Interviewer: The target is the crossover junction endodeoxyribonuclease RuvC from Gammaproteobacteria.

Its sequence is: MAIILGIDPGSRITGYGVIRQQGRQLIYLGSGCIRTQADDLPTRLQRIYAGVTEIITQYRPDSFAIEQVFMAKNADSALKLGQARGVAILAAVNNQLPVFEYVARQVKQPFVGTGAAEKKQVQHMLFSY

The starting minibinder is: ELDFIIKAVLNLANESGKKGSPSFRKIAREAVKEAVKEAKKNGDDEELIPAAVIYIAFIAKNQ

Here is the predicted structure of the unmutated complex.
């Protein structure tokens, strides 16, 4: 029986999910997001670290999962995402959690459209796993 | 054996999707079904657990 924390990092919004594995049962424990409003990037990174630490304290997970590969639209977004991702991982490491980087299969490139097409492209990025 | 993991992943998708809009929940549920089909095809059922938890995080982020 194990509690698993998953993180979908973002510099402004970081998502989290928490499940319990009990034999072959997966039990939903909670989910939500860490929102970092209009502050500068260093302050947003601090809030991500603090928020992930708070989630770890609340749920007491046994392991931490995060996606290994993510496609960004431009270099600046990729750097900010990498920084947010790194801070989330650091929070897990500082709380002695094993970090499992989820290996994504080949994913269709997201095409930036409007409305439903954009949602489907984001959904397809997750389909690989 | 694989059926238990698949059922659990589908149940998690339903529970986490309840916080989003109806259309987003439908898309999310279909995404999980496709991920499960692919895992069964490749025999990668053990990777479904981290995928499920990351997927829940993704849904929460985009609500």
């Amino acid at each position: 029986m194990a509690i698993i924390l998953g993180i979908d990092p973002g510099s402004r919004i970081t998502g989290y999910g928490v499940i319990r594995q009990q034999g072959r049962q997966l039990i939903y424990l909670g989910s939500g997001c860490i929102r970092t409003q209009a502050d500068d990037l260093p302050t947003r990174l601090q809030r991500i670290y603090a928020g992930v630490t708070e989630i770890i304290t609340q749920y007491r997970p046994d392991s931490f999962a995060i996606e290994q590969v993510f496609m960004a639209k431009n270099a600046d977004s990729a750097l900010k995402l990498g920084q947010a991702r790194g801070v989330a991982i650091l929070a897990a490491v500082n709380n002695q959690l094993p970090v499992f980087e989820y290996v994504a299969r080949q994913v269709k490139q997201p095409f930036v459209g409007t409305g439903a097409a954009e949602k489907k492209q984001v959904q397809h990025m997750l389909f690989s796993y | 054996e694989l059926d238990f993991i698949i059922k659990a992943v589908l149940n998690l998708a339903n529970e986490s999707g309840k916080k989003g809009s109806p259309s987003f929940r439908k898309i999310a549920r279909e995404a999980v079904k496709e991920a499960v089909k692919e895992a069964k095809k490749n025999g990668d059922d053990e990777e479904l657990i981290p995928a499920a938890v990351i997927y829940i995080a993704f849904i929460a982020k985009n609500q």

Designer: All structures and outcomes here are a model's predictions, plausible but not checked by experiment.

Interviewer: The first step makes K41→L, F58→R and K61→R in the binder. What happens?

Designer: Computed binding goes up, and this becomes the working design. On helix 3, F58 lies against the target's acidic D8, whereas arginine forms salt bridges with both D8 and E67. Binder R61 keeps the lysine's bridge to D8, extends along target T14 and G15, and hydrogen-bonds to the backbone of I13 instead of P9. Better charge pairing probably helps, though the pose also shifts. Position 41, on helix 2, has no stable contact before or after.

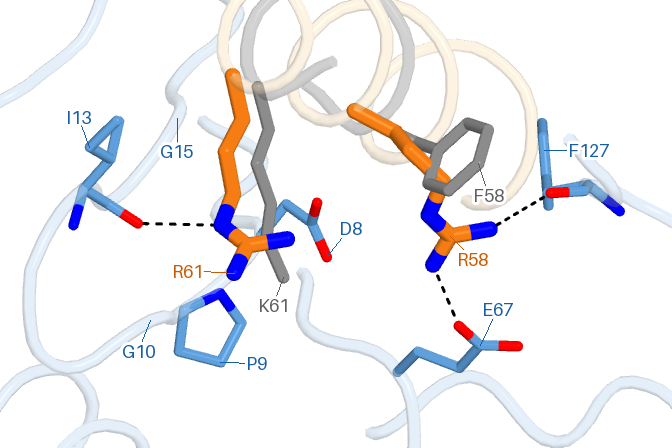
K61→R and F58→R near target D8, I13 and E67, with old side chains gray, new ones orange and target residues blue. Dashes in these pictures mark polar contacts in a single prediction; some don't hold up in repeat predictions, and the text doesn't count them.

Interviewer: What about E38→N on helix 2, with I56→H and A57→Q on helix 3?

Designer: Computed binding falls sharply, so the working design stays. Binder I56 normally rests on target G17 and Y28, and A57 on I7 and Y16, while E38 only grazes the target. The variant cannot be placed reliably, but polar groups may fit those close helix 3 contacts poorly.

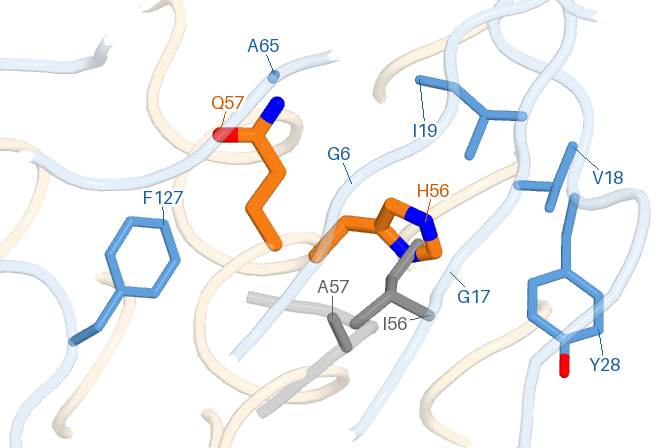
A57→Q and I56→H, laid onto the earlier pose, near target G17, I19 and Y28.

Interviewer: And I54→L, Y55→V, R58→A and R61→Y, all on helix 3?

Designer: They send computed binding far down and are dropped. No dependable pose emerges. Replacing both arginines removes the charges that pair with target D8 and E67, a likely cause. However, I54's fit against the target strand from A65 to E67, or Y55's against F127, could also suffer.

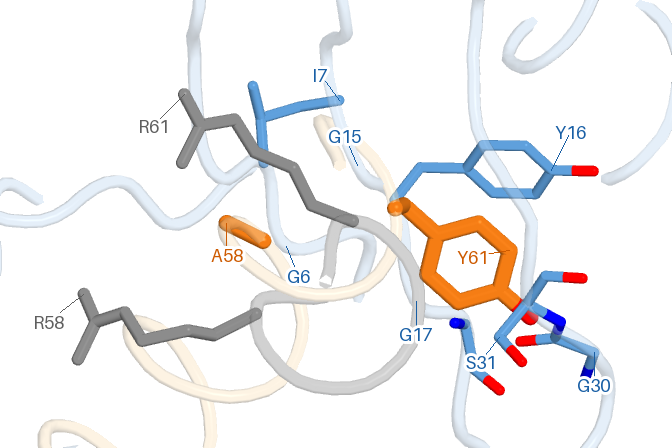
R61→Y and R58→A, laid onto the earlier pose, near target I7, G15 and Y16.

Interviewer: How do S16→V, E38→Q, N42→G and P50→L fare?

Designer: Computed binding rises, and all four are kept. Where glutamate hardly reached the target, Q38 hydrogen-bonds to its Y102 and the backbone of R105. On helix 3, L50 covers target F100 and Y102, and on helix 1, V16 settles against target Y28. Such nonpolar side chains suit aromatic rings. Loop residue G42 only brushes target R105, which binder L41 now contacts as the pose shifts. No single mutation can take the credit.

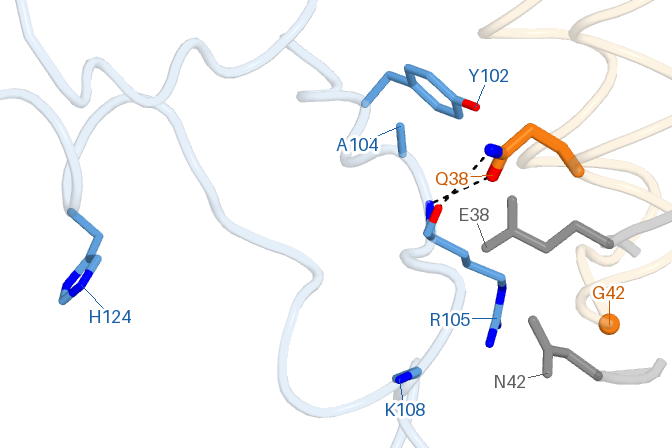
E38→Q and N42→G near target Y102, A104 and R105.

Interviewer: What comes of A8→V, L41→I and A51→G?

Designer: Computed binding goes down, so none is kept. On helix 1, either residue at position 8 touches target L26. But I41 loses leucine's contact with target V107, and G51, on helix 3, nearly loses Y102. Thinner packing may be responsible, along with glycine's tendency to loosen a helix.

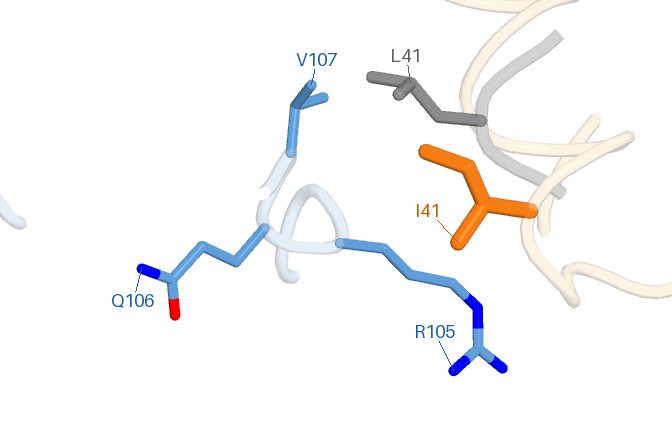
L41→I beside target R105, Q106 and V107.

Interviewer: Next come E1→Y, F4→A, E46→Y and R58→P.

Designer: There is a large drop in computed binding, and the set is discarded. The model finds no trustworthy placement. Proline cannot make R58's salt bridges to target D8 and E67 and probably distorts helix 3. F4→A also removes a helix 1 ring that lies on target R24, while binder E1 and E46 have little contact to lose.

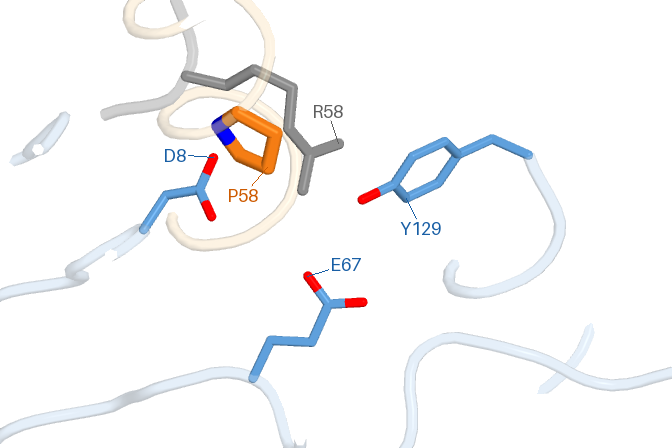
R58→P near target D8, E67 and Y129.

Interviewer: What do Q38→M, L50→K and R61→E do?

Designer: They lower computed binding, leaving the working design as it is. E61 puts a negative charge beside target D8, where arginine made a salt bridge, so repulsion is a reasonable suspect. M38 still touches target Y102 and R105 but lacks glutamine's hydrogen bonds, and K50 gives up leucine's contact with Y102.

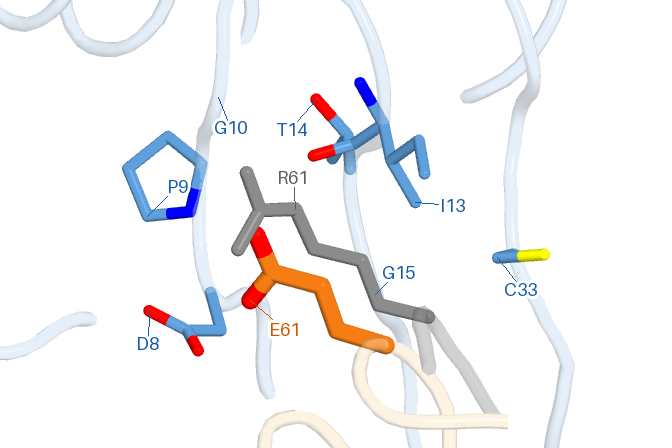
R61→E near target D8, I13 and T14.

Interviewer: And G43→S alone, in the loop between helices 2 and 3?

Designer: Computed binding goes up, and serine joins the working design. Glycine only skims target R105, whereas serine hydrogen-bonds to it. With nothing else mutated, that bond is the likely reason.

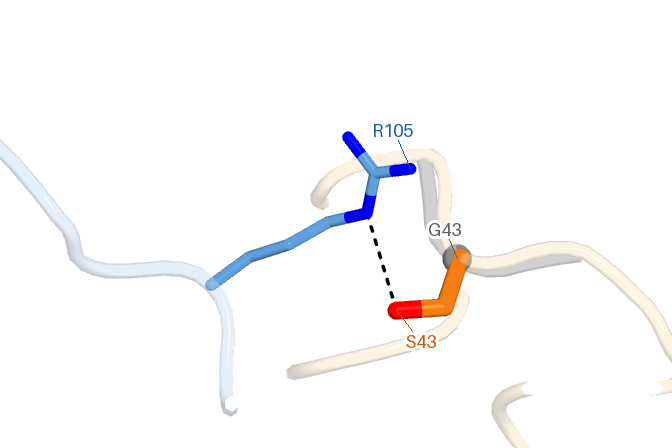
G43→S beside target R105.

Interviewer: The next step combines L12→Q, L41→Y and I49→K.

Designer: Computed binding drops steeply, and the step is rejected. On helix 1, L12 spans target I19, L26, I27 and Y28, but glutamine retains only Y28, probably a poor trade on so nonpolar a patch. Y41 keeps target V107 and loses R105. On helix 3, K49 adds contact with target I4 and a hydrogen bond to Q21, without rescuing the combination.

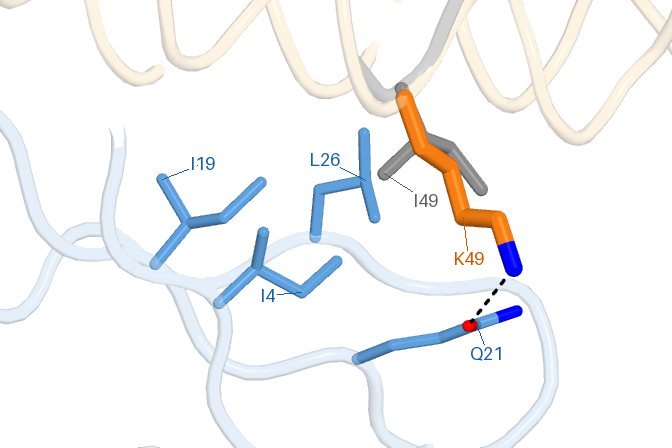
I49→K among target I4, I19, Q21 and L26.

Interviewer: What if the binder's loop takes S43→H?

Designer: Down goes computed binding, so serine stays. Histidine still hydrogen-bonds to target R105, and adds packing on Y102 and R105 and a bond to the V103 backbone. Meanwhile, binder Q38 stops packing against R105. The larger ring may disturb that neighbour, but the contacts don't clearly explain the loss.

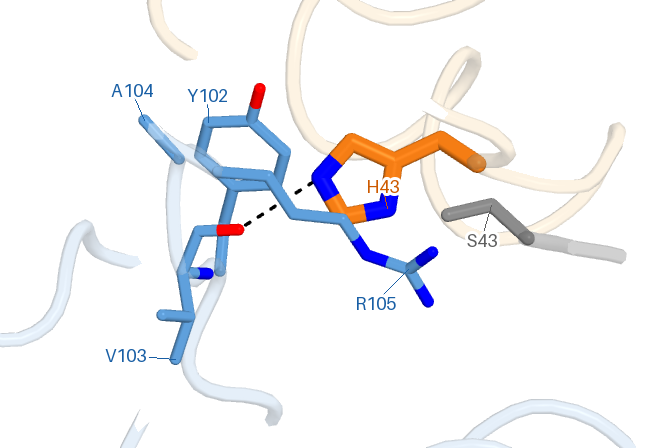
S43→H near target Y102, V103 and R105.

Interviewer: How about A13→M on helix 1, S21→P in the following loop, and Y55→R on helix 3?

Designer: Computed binding climbs a long way, and all three carry forward. None of these positions holds a lasting target contact before or after, so the contacts offer no explanation. Proline might stiffen the loop, or the others might steady the fold, but that is conjecture.

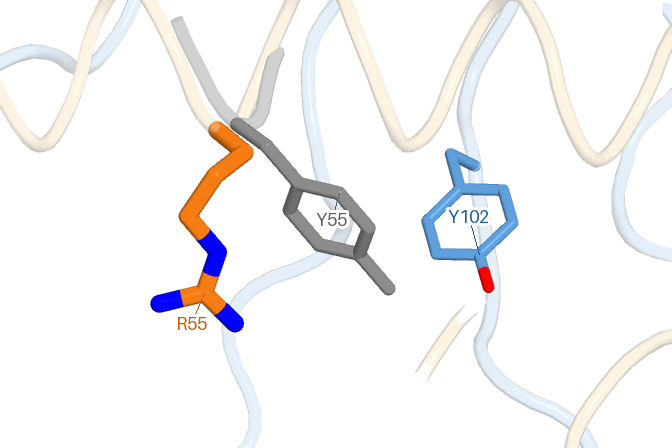
Y55→R with target Y102.

Interviewer: Then A57→E, R58→K and A60→M, along helix 3?

Designer: These bring computed binding down heavily and are left behind. In the working design, A57 sits against target I7, D8 and Y16, and A60 against S31 and G32. Without a reliable pose for the variant, I can only infer that longer side chains crowd these spots and that glutamate repels D8. K58 keeps the charge but may not reproduce arginine's salt bridges.

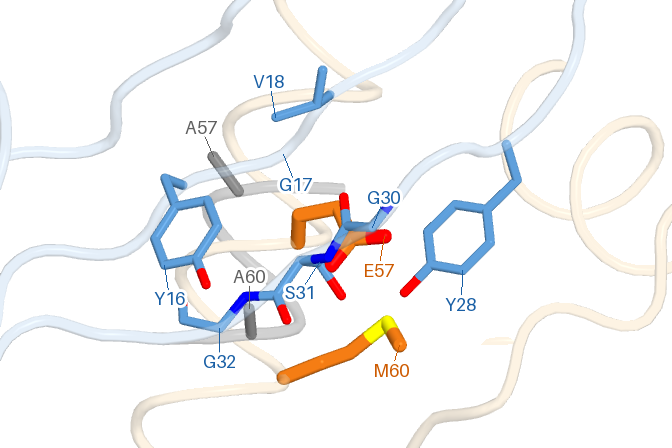
A57→E and A60→M, laid onto the earlier pose, near target Y16, S31 and G32.

Interviewer: What follows from I5→V, G42→F, D44→Q and A57→S?

Designer: A large fall in computed binding, so the working design stands. S57 gains a hydrogen bond to the backbone of target D8, but the pose shifts and binder Q38 loses its hold on target A104 and R105. The new residues at binder positions 5, 42 and 44 make no persistent contact. Serine may fit poorly, or losing glycine may reshape the loop near Q38.

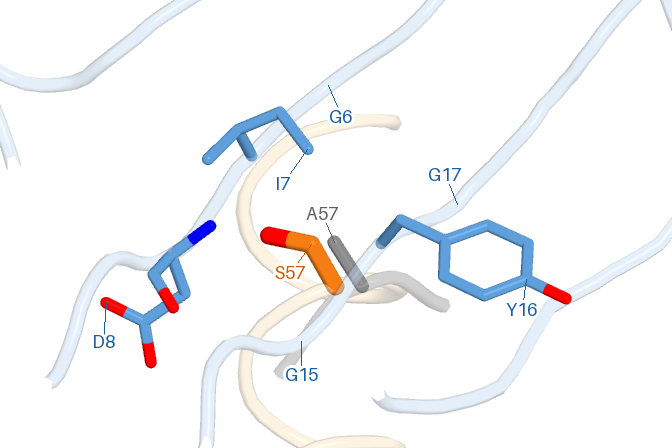
A57→S near target I7, D8 and Y16.

Interviewer: And E46→D, E47→Y and I49→M, at the start of helix 3?

Designer: Computed binding goes far down, and these are set aside too. Y47 reaches target Y102 and the V103 backbone but forfeits glutamate's salt bridge to R105. Binder Q38 also loses A104 and R105, so a weakened grip on that target loop seems a likely cause. M49 adds contact with target I4, and position 46 stays off the interface.

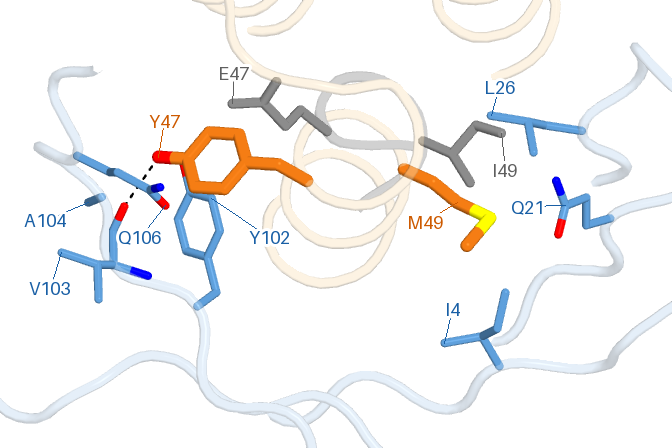
E47→Y and I49→M near target I4, L26, Y102 and V103.

Interviewer: What happens with E15→Q, G20→L and A51→L?

Designer: Computed binding moves up, making this the working design. On helix 1, E15 scarcely meets target Y28, while Q15 lies against it and hydrogen-bonds to the backbone of L26 and Y28. An amide can both donate and accept hydrogen bonds, which suits an exposed strand edge. L51 keeps alanine's contact with target Y102, and loop residue L20 has no regular partner. Their separate shares are unknown.

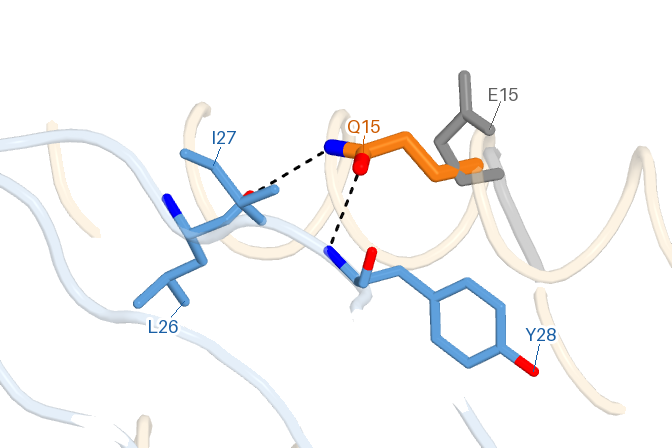
E15→Q beside target L26, I27 and Y28.

Interviewer: And Q38→T by itself?

Designer: It takes computed binding down, so glutamine remains. Threonine only grazes target Y102 and R105, apparently too short to make glutamine's hydrogen bonds. A new salt bridge between binder R55 and target E67 does not make up the difference.

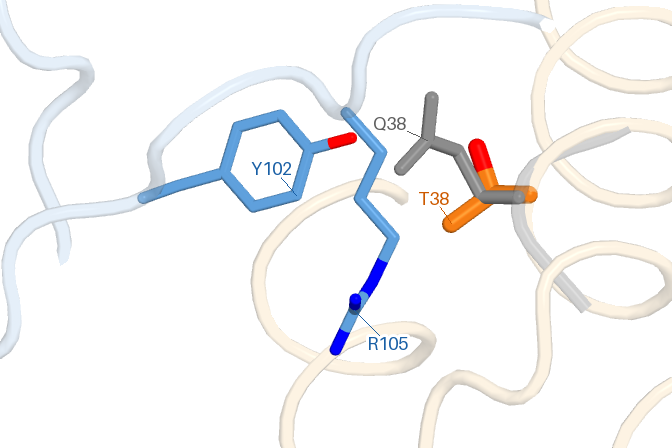
Q38→T near target Y102 and R105, with the old binder laid onto the new pose.

Interviewer: Which design comes out best overall?

Designer: The one completed by E15→Q, G20→L and A51→L, with computed binding far above the start and a confidently predicted interface. It also carries A13→M, S16→V, S21→P, E38→Q, K41→L, N42→G, G43→S, P50→L, Y55→R, F58→R and K61→R.

Its sequence is: ELDFIIKAVLNLMNQVGKKLPPSFRKIAREAVKEAVKQAKLGSDDEELILLAVIRIARIARNQ

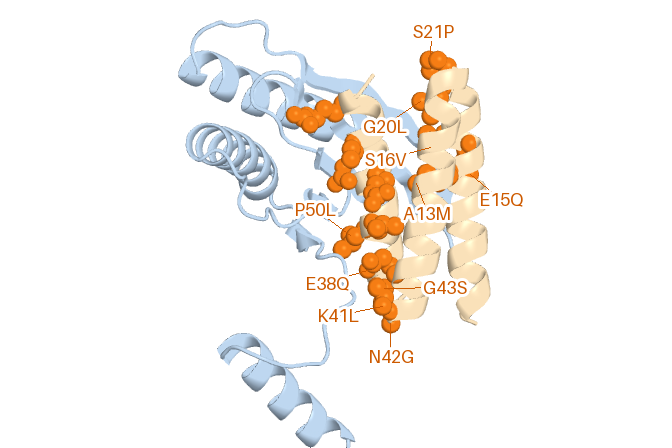
The final complex, with the target pale blue, the binder pale orange and side chains that differ from the start as orange spheres.

Interviewer: So what does this target want from a binder?

Designer: The predictions favor a helix 3 with arginines at 58 and 61 facing the target's acidic D8 and E67, and small alanines at 57 and 60 where it lies close to the target's strands. Nonpolar I49, L50, L51, V53 and I54 supply its packing, with 50, 51 and 54 around target Y102.

On helix 1, they favor nonpolar A8, L12 and V16 over the target's L26 and Y28 patch, with Q15 bonding to that strand's backbone. Around target R105, they favor a long amide at binder position 38, leucine at 41, a small hydrogen-bonding serine at 43 and an acid at 47. Only positions 38 and 43 are tested alone, so the other preferences are inferred from contacts and grouped mutations.

The predictions go against acids near target D8, proline at binder position 58, larger or polar residues at 57, and a polar replacement for L12. Added contacts are no guarantee either, since several variants gain hydrogen bonds while their computed binding goes down.